Client: A phenylalanine on one of the target's strands catches my eye, because two helices of my 73-residue minibinder meet it. The target is an IS200-like transposase from Cyanophyceae.

Target sequence: MALWRLYYHLIWATKERQPLITCDRETQLYSYIIGKADELGSIIHAIGGVENHIHLVASIPPKLSISDFVQNIKGSSAHYLNHLSSEQDAFGWQRGYGVFSLVFLLLSQYILTFSYQVR

Starting binder: DPFIGEEIAFLIKLGMALAEQQGMSDEEAEAFVRKMTEEQLRANGVELTPEIRKMIEEILEYAMKVRREELAQ

Computed backbone of the complex, before any changes:
Amino acid sequence: MALWRLYYHLIWATKERQPLITCDRETQLYSYIIGKADELGSIIHAIGGVENHIHLVASIPPKLSISDFVQNIKGSSAHYLNHLSSEQDAFGWQRGYGVFSLVFLLLSQYILTFSYQVR
Amino acid sequence: DPFIGEEIAFLIKLGMALAEQQGMSDEEAEAFVRKMTEEQLRANGVELTPEIRKMIEEILEYAMKVRREELAQ
Repeated sequence: MALWRLYYHLIWATKERQPLITCDRETQLYSYIIGKADELGSIIHAIGGVENHIHLVASIPPKLSISDFVQNIKGSSAHYLNHLSSEQDAFGWQRGYGVFSLVFLLLSQYILTFSYQVR
Repeated sequence: DPFIGEEIAFLIKLGMALAEQQGMSDEEAEAFVRKMTEEQLRANGVELTPEIRKMIEEILEYAMKVRREELAQ
């Protein structure tokens, strides 16, 4: 059995980098993404960002490609946010994403740092 | 790479947290964070062009300023 201890740092932006991740949306968005990733058999180790882009540190099972994971998260989270409120600007993600590998040693420190900040 | 700036900022923030955990001096922290950031970028196939090095130094300078202000509290 192969160990899937691959840790990915994923980054993507809002449509045209507009400041669409407002304070009201941030908690709802992050909670939704964590739950959706779990449904996909994936683990979100850390999540954070600013108003115009998001950072995830995730483990993705070998049977799910990184592109499929990102496509599912982006599509479902945008749909979710758009159906929560009619009073905010339409939410959209920019096409594309960044993916970077993390060494295992750095992951635990990132979880402590980022999760503490988000909480 | 359209997200290289965000990656550099992420790595520097992570390195600063590690340096704090290890109780490094300002000089030790700056050297450690720079080295860690460069090594991680190279491991991800990022060439350390003069432009990339400038981004690293600018973000690191800001991070060190924030650290000094926090330690002065």

Consultant: That is target Phe100, touched by binder Glu7 on helix 1 and Asn44 on helix 2. Helix 1 also lays Phe3, Glu6 and Phe10 against the target's strands. Every structure and verdict on binding here comes from computation, and none from measurement. Each design mutates the best one so far, which we call the template.

Client: What happens with Glu6 to Trp on helix 1, plus Glu39 to Asp on helix 2?

Consultant: This design outperforms the start in silico and becomes the template. Glu6 touches target Ile11 and His53 and forms a salt bridge with Arg17. Trp6 gives up the bridge but lies against all three, plus Ala13. Its broad ring plausibly covers this patch better. Position 39 makes no lasting contact either way, though the two effects are not separated.

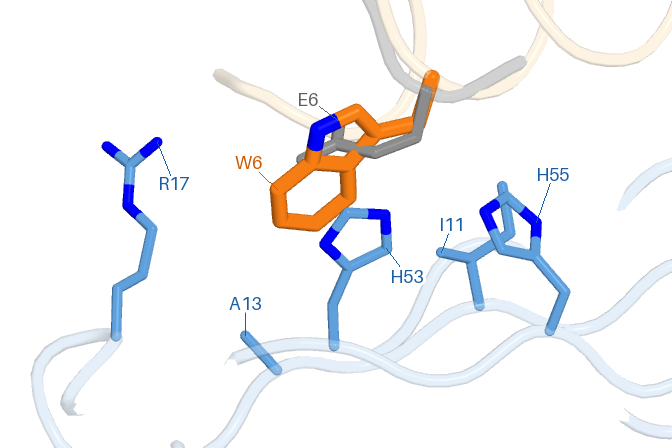
Binder Glu6 (gray) to Trp (orange), with target Ile11, Ala13, Arg17, His53 and His55 in blue. Only one of the repeated predictions is pictured each time, with dashes for its possible hydrogen bonds; the text goes by what most predictions agree on, which may be fewer bonds.

Client: And Leu14 to Phe on helix 1, with Gln40 to Ser on helix 2?

Consultant: It is a tie in silico, so the template stays. Neither leucine nor phenylalanine at 14 holds a contact here. Ser40 touches target Phe104, replacing the glutamine's contact with Val103 and hydrogen bond to the Ser101 backbone. The binder also shifts, which blurs the comparison.

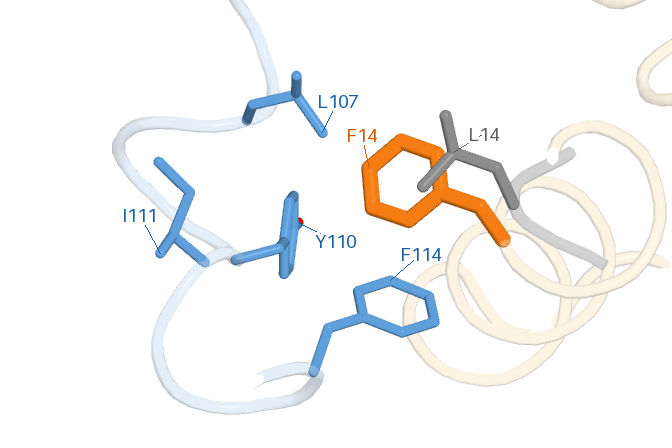
Leu14 to Phe, with target Leu107, Tyr110, Ile111 and Phe114.

Client: What about Phe3 to Ala with Glu7 to Asn?

Consultant: That pair underperforms badly in silico, and the binder cannot be placed reliably. In the template, Phe3 rests on target Ile11, Tyr97 and Gly98, while Glu7 hydrogen-bonds to target His9 and touches Phe100. Shortening both probably removes an anchor.

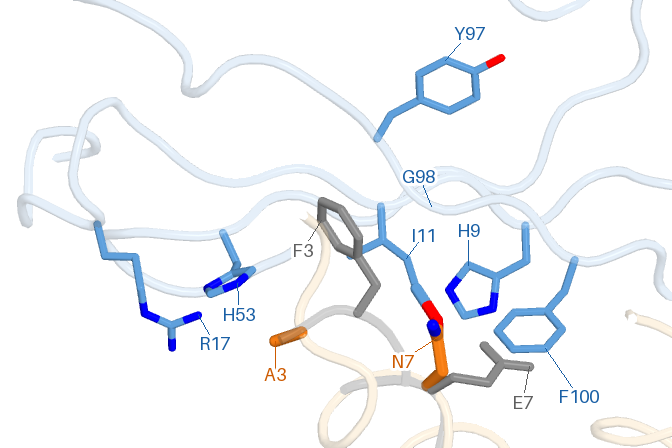
Phe3 to Ala and Glu7 to Asn, with target His9, Ile11, Tyr97, Gly98 and Phe100.

Client: How does Leu14 to Asn fare?

Consultant: It underperforms this template in silico. Unlike the leucine, Asn14 settles against target Gln109 and Tyr110, hydrogen-bonding to Thr113 and the Tyr110 backbone. Binder Glu7, Phe10 and Leu11 gain contacts too, so the contacts do not explain the decline.

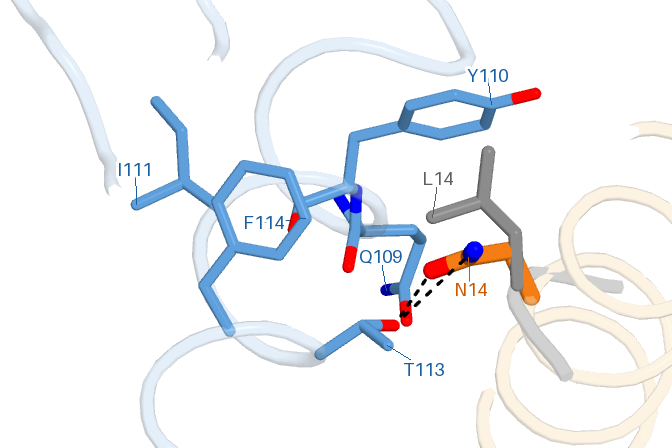
Leu14 to Asn, with target Gln109, Tyr110 and Thr113.

Client: And Phe3 to Met?

Consultant: Methionine underperforms in silico. It keeps target Tyr97 but loses Ile11 and Gly98, which suggests that a flexible hydrophobic chain cannot span the surface as a flat ring does.

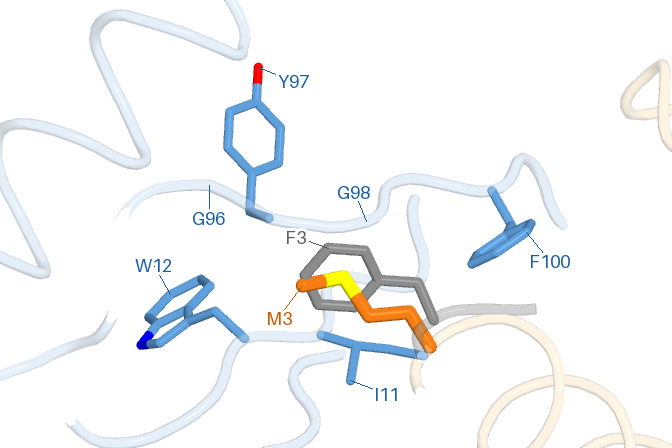
Phe3 to Met, with target Ile11, Tyr97 and Gly98.

Client: Suppose we combine Glu7 to Lys and Phe10 to Asp?

Consultant: In silico, the combination underperforms. Lys7 loses the hydrogen bond to target His9, instead bonding to the Val99 backbone and lying along Ile11, Gly98 and Phe100. Asp10 takes over bonding to target His9 and touches His55, but lacks the phenylalanine's contact with Leu102. Burying charge in place of a ring may be costly, though either mutation could be responsible.

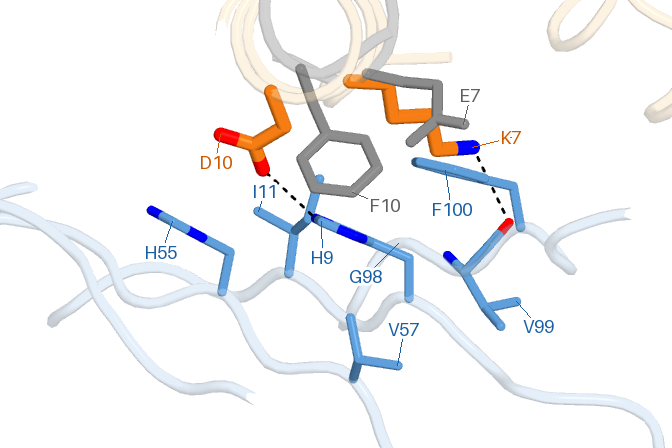
Glu7 to Lys and Phe10 to Asp, with target His9, Ile11, His55, Val99 and Phe100.

Client: What of Trp6 to Glu, with Gln21 to Lys further along helix 1?

Consultant: This underperforms in silico. Glu6 recovers its salt bridge with target Arg17, and binder Phe3 regains target Trp12 and Ala13, but the tryptophan's wider packing is gone. Lys21 only grazes target Gln109 and Leu112, where the glutamine has no lasting partner.

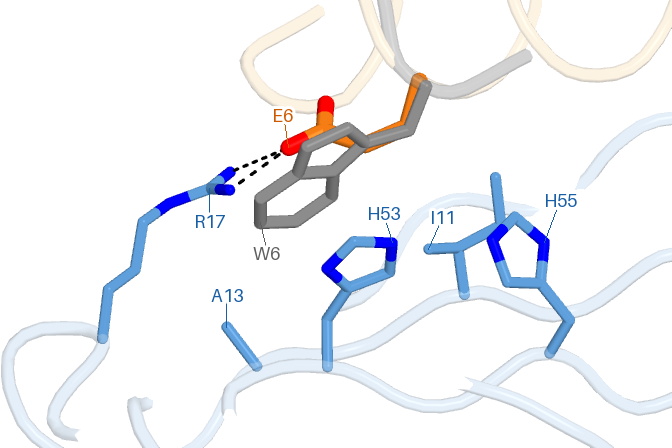
Trp6 to Glu, with target Ile11, Ala13, Arg17 and His53.

Client: And Trp6 to Glu with Gln21 to Asn?

Consultant: It also underperforms in silico. Glu6 makes the same trade, while Asn21 adds a hydrogen bond to target Gln109. Both designs keep Asp39 and lose Trp6, so I infer that the ring is worth more than the salt bridge, although position 21 changes too.

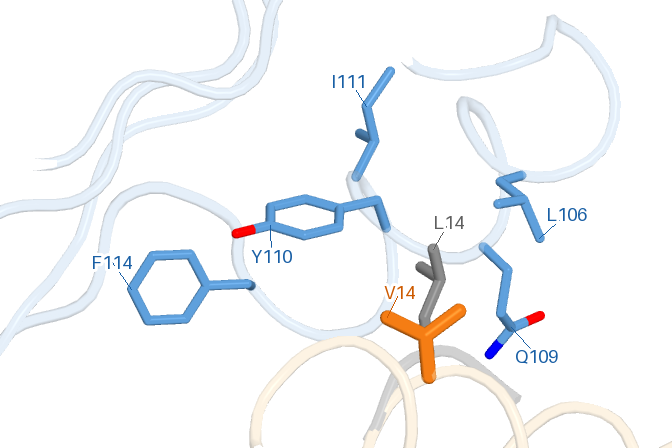
Trp6 to Glu, with target Ile11, Ala13, Arg17 and His53.

Client: Let me keep the order straight: between those two glutamate designs comes Leu14 to Val. How does it compare?

Consultant: Valine draws level in silico and is not kept. It touches target Gln109 and Tyr110, which the template's leucine does not steadily do, yet this brings no predicted advantage.

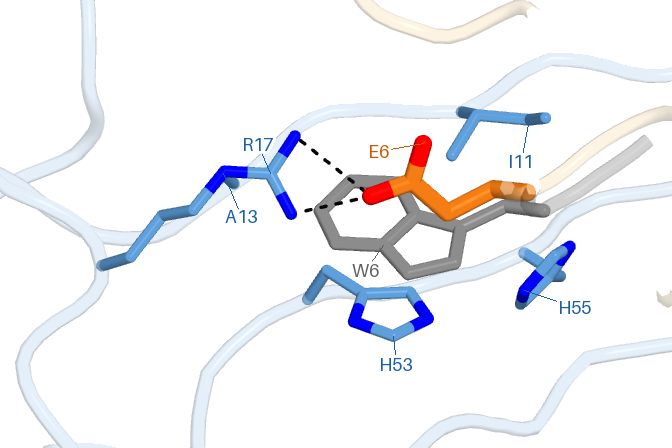
Trp6 to Glu, with target Ala13, Arg17, His53 and His55.

Client: What do Trp6 to Gln and Phe10 to His do together?

Consultant: They underperform by a wide margin in silico, leaving no trustworthy placement. Trp6 ordinarily covers the patch around target Ile11 and Arg17, and Phe10 meets target His9 and Leu102. Making both smaller and more polar probably sacrifices too much hydrophobic packing.

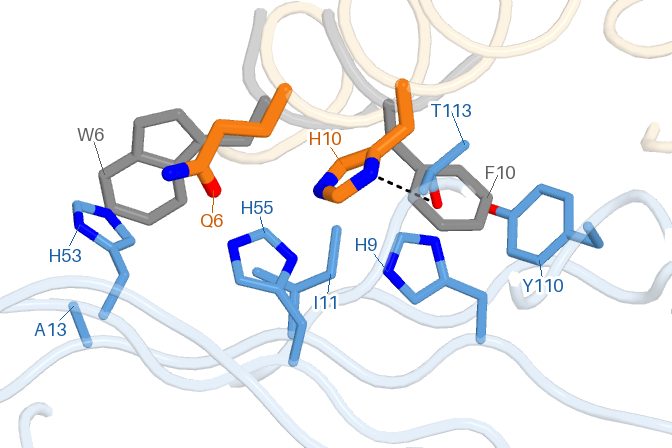
Trp6 to Gln and Phe10 to His, with target His9, Ile11, Ala13, His53 and His55.

Client: How about Phe3 to Tyr with Glu7 to His?

Consultant: This design strongly outperforms in silico, and both mutations enter the template. Tyr3 keeps target Ile11, Tyr97 and Gly98, adding Phe100 and a hydrogen bond to the Tyr97 backbone. His7 preserves the glutamate's bond to target His9 and contact with Phe100, and now also packs against His9. The binder shifts, and its Phe10 reaches target Val57. Rings that can also hydrogen-bond seem to suit this partly polar surface, but neither mutation can take sole credit.

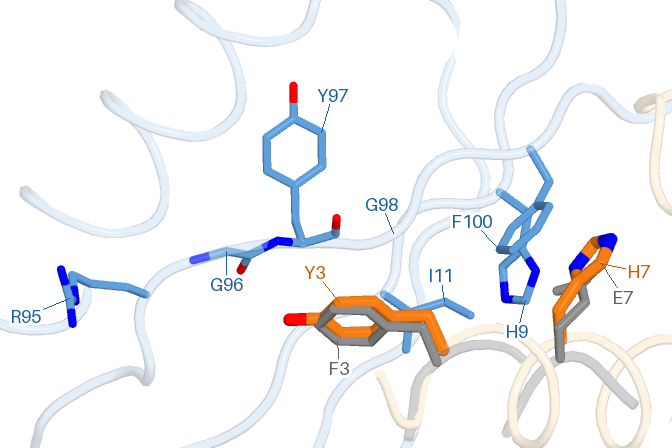
Phe3 to Tyr and Glu7 to His, with target His9, Ile11, Tyr97, Gly98 and Phe100.

Client: And Ala9 to Lys, on helix 1?

Consultant: Performance is essentially unchanged in silico, so alanine stays. Neither side chain engages the target consistently, which may explain the tolerance. Other contacts rearrange, with binder Phe10 trading target Phe114 for Tyr116.

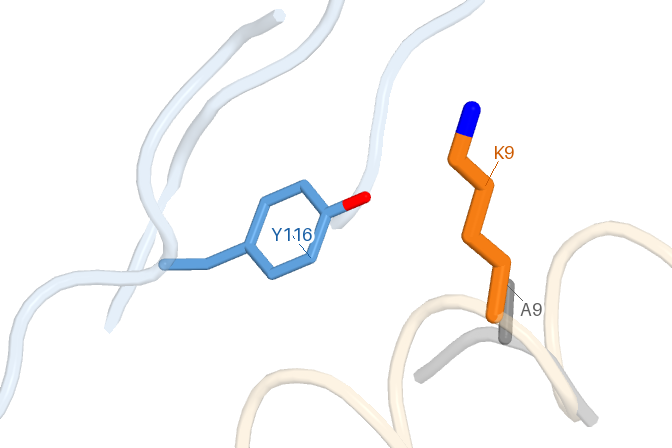
Ala9 to Lys, with target Tyr116.

Client: What about Asn44 to Tyr?

Consultant: It underperforms severely in silico, with no dependable bound arrangement. Asn44 sits against target Phe100 and hydrogen-bonds to both the backbone and side chain of Ser101. A bulky tyrosine probably cannot reproduce that small amide's geometry.

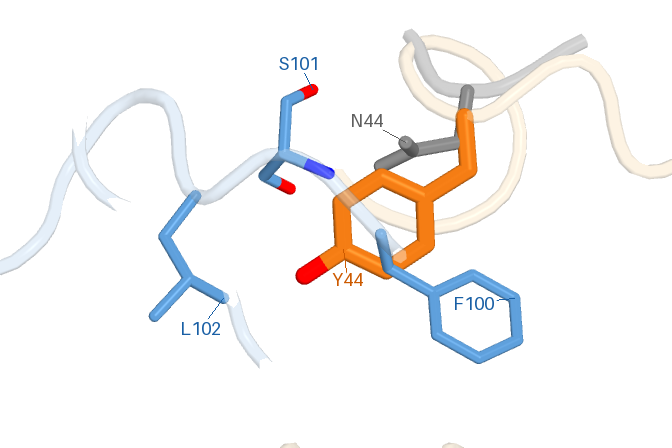
Asn44 to Tyr, laid onto the template's pose, with target Phe100, Ser101 and Leu102.

Client: And Ala17 to Ile, on helix 1?

Consultant: It matches the template in silico and is not adopted. The alanine's contact with target Tyr110 disappears, while binder Met36 picks up target Phe104, perhaps compensating.

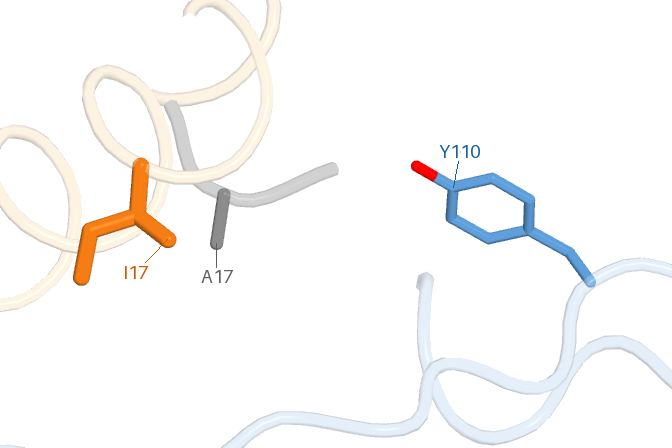
Ala17 to Ile, with target Tyr110.

Client: How does Leu14 to Asn fare on the current template?

Consultant: Here it outperforms in silico and is carried forward. Leu14 only brushes target Leu105, whereas Asn14 fits against target Tyr110 and Ile111 and hydrogen-bonds to the Ile111 backbone. Binder Phe10, Lys13 and Asp39 gain target Tyr110, Ile111 and Phe104, respectively. The same mutation underperforms on the earlier template, so the shift accompanying Tyr3 and His7 may give the amide a better setting.

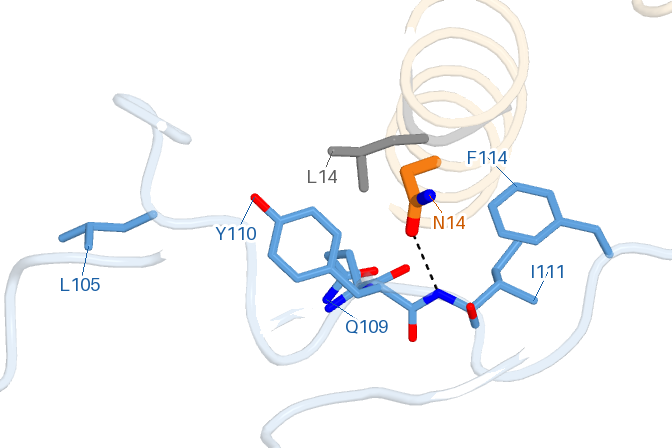
Leu14 to Asn, with target Leu105, Tyr110 and Ile111.

Client: What happens with Tyr3 to Leu?

Consultant: Leucine underperforms in silico. It retains target Ile11 and Tyr97 but loses Gly98 and Phe100. Further away, binder Asn14 and Gln40 lose their hydrogen bonds to the backbones of target Ile111 and Phe104. As with methionine, hydrophobicity without a ring seems insufficient.

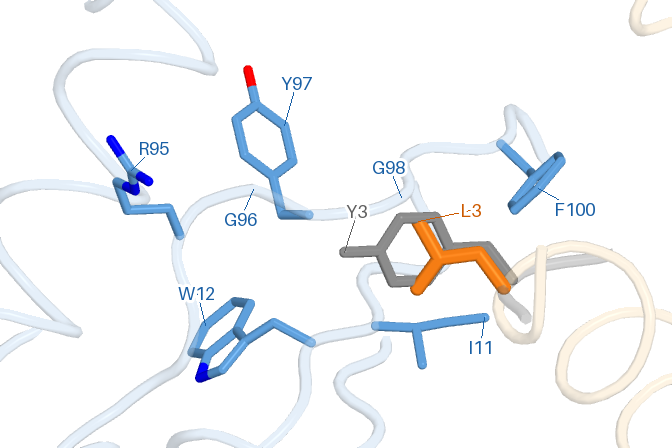
Tyr3 to Leu, with target Ile11, Tyr97, Gly98 and Phe100.

Client: And Ile4 to Phe on helix 1, with Val66 to Phe on helix 3?

Consultant: Together they underperform in silico. Position 4 touches target Phe100 either way, and position 66 has no regular partner before or after. Yet the contacts newly gained by binder Phe10, Lys13 and Asp39 vanish. Extra bulk at either site may alter how the helices sit.

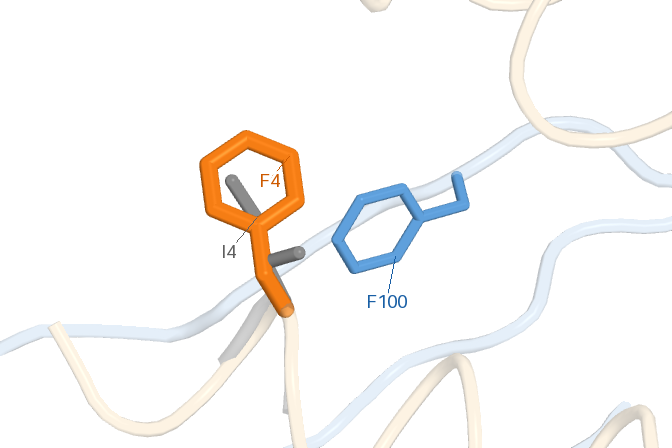
Ile4 to Phe, with target Phe100.

Client: What about Lys13 to Arg, on helix 1?

Consultant: The two are on par in silico, so lysine stays. Both long, positive side chains lie against target Ile111 and Phe114. Binder Tyr3 gains a hydrogen bond to the target's Gly96 backbone, without predicted benefit.

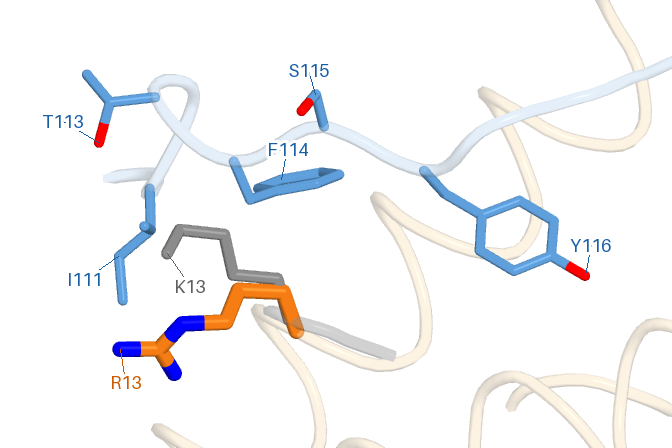
Lys13 to Arg, with target Ile111 and Phe114.

Client: Which design is best overall?

Consultant: The one carrying Phe3 to Tyr, Glu6 to Trp, Glu7 to His, Leu14 to Asn and Glu39 to Asp. It far outperforms the start in silico, with a confidently predicted interface.

Final binder: DPYIGWHIAFLIKNGMALAEQQGMSDEEAEAFVRKMTEDQLRANGVELTPEIRKMIEEILEYAMKVRREELAQ

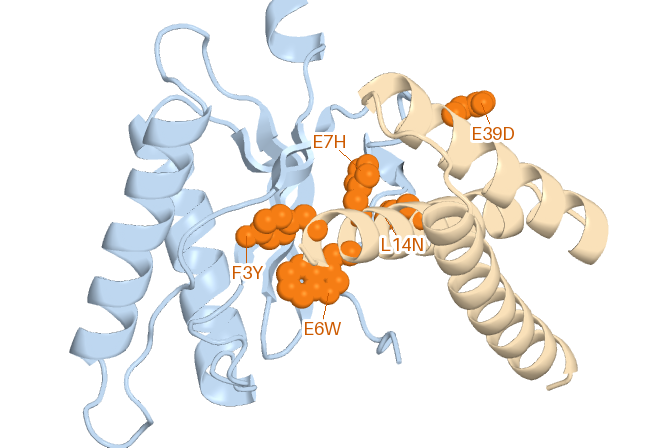
The final complex, with the target pale blue, the binder pale orange and the mutated side chains as orange spheres.

Client: So what does this target want from a binder?

Consultant: The predictions favor a row of rings on helix 1. Tyr3 covers target Ile11, Tyr97, Gly98 and Phe100, and Trp6 spans target Ile11, Ala13, Arg17 and His53. His7 both packs and hydrogen-bonds at target His9, while Phe10 sits among target Val57, Leu102, Tyr110 and Phe114.

They also favor amides where the target offers backbone: Asn44 at target Ser101, Asn14 at target Ile111 once Tyr3 and His7 are present, and the apparently more replaceable Gln40 along target Ser101 to Phe104. Either lysine or arginine serves at binder position 13.

They argue against a nonaromatic residue at binder position 3, a bulky ring at 44, and paired phenylalanines at 4 and 66. Smaller polar residues at 6 or 10 also look unfavorable, though that evidence comes only from combined mutations.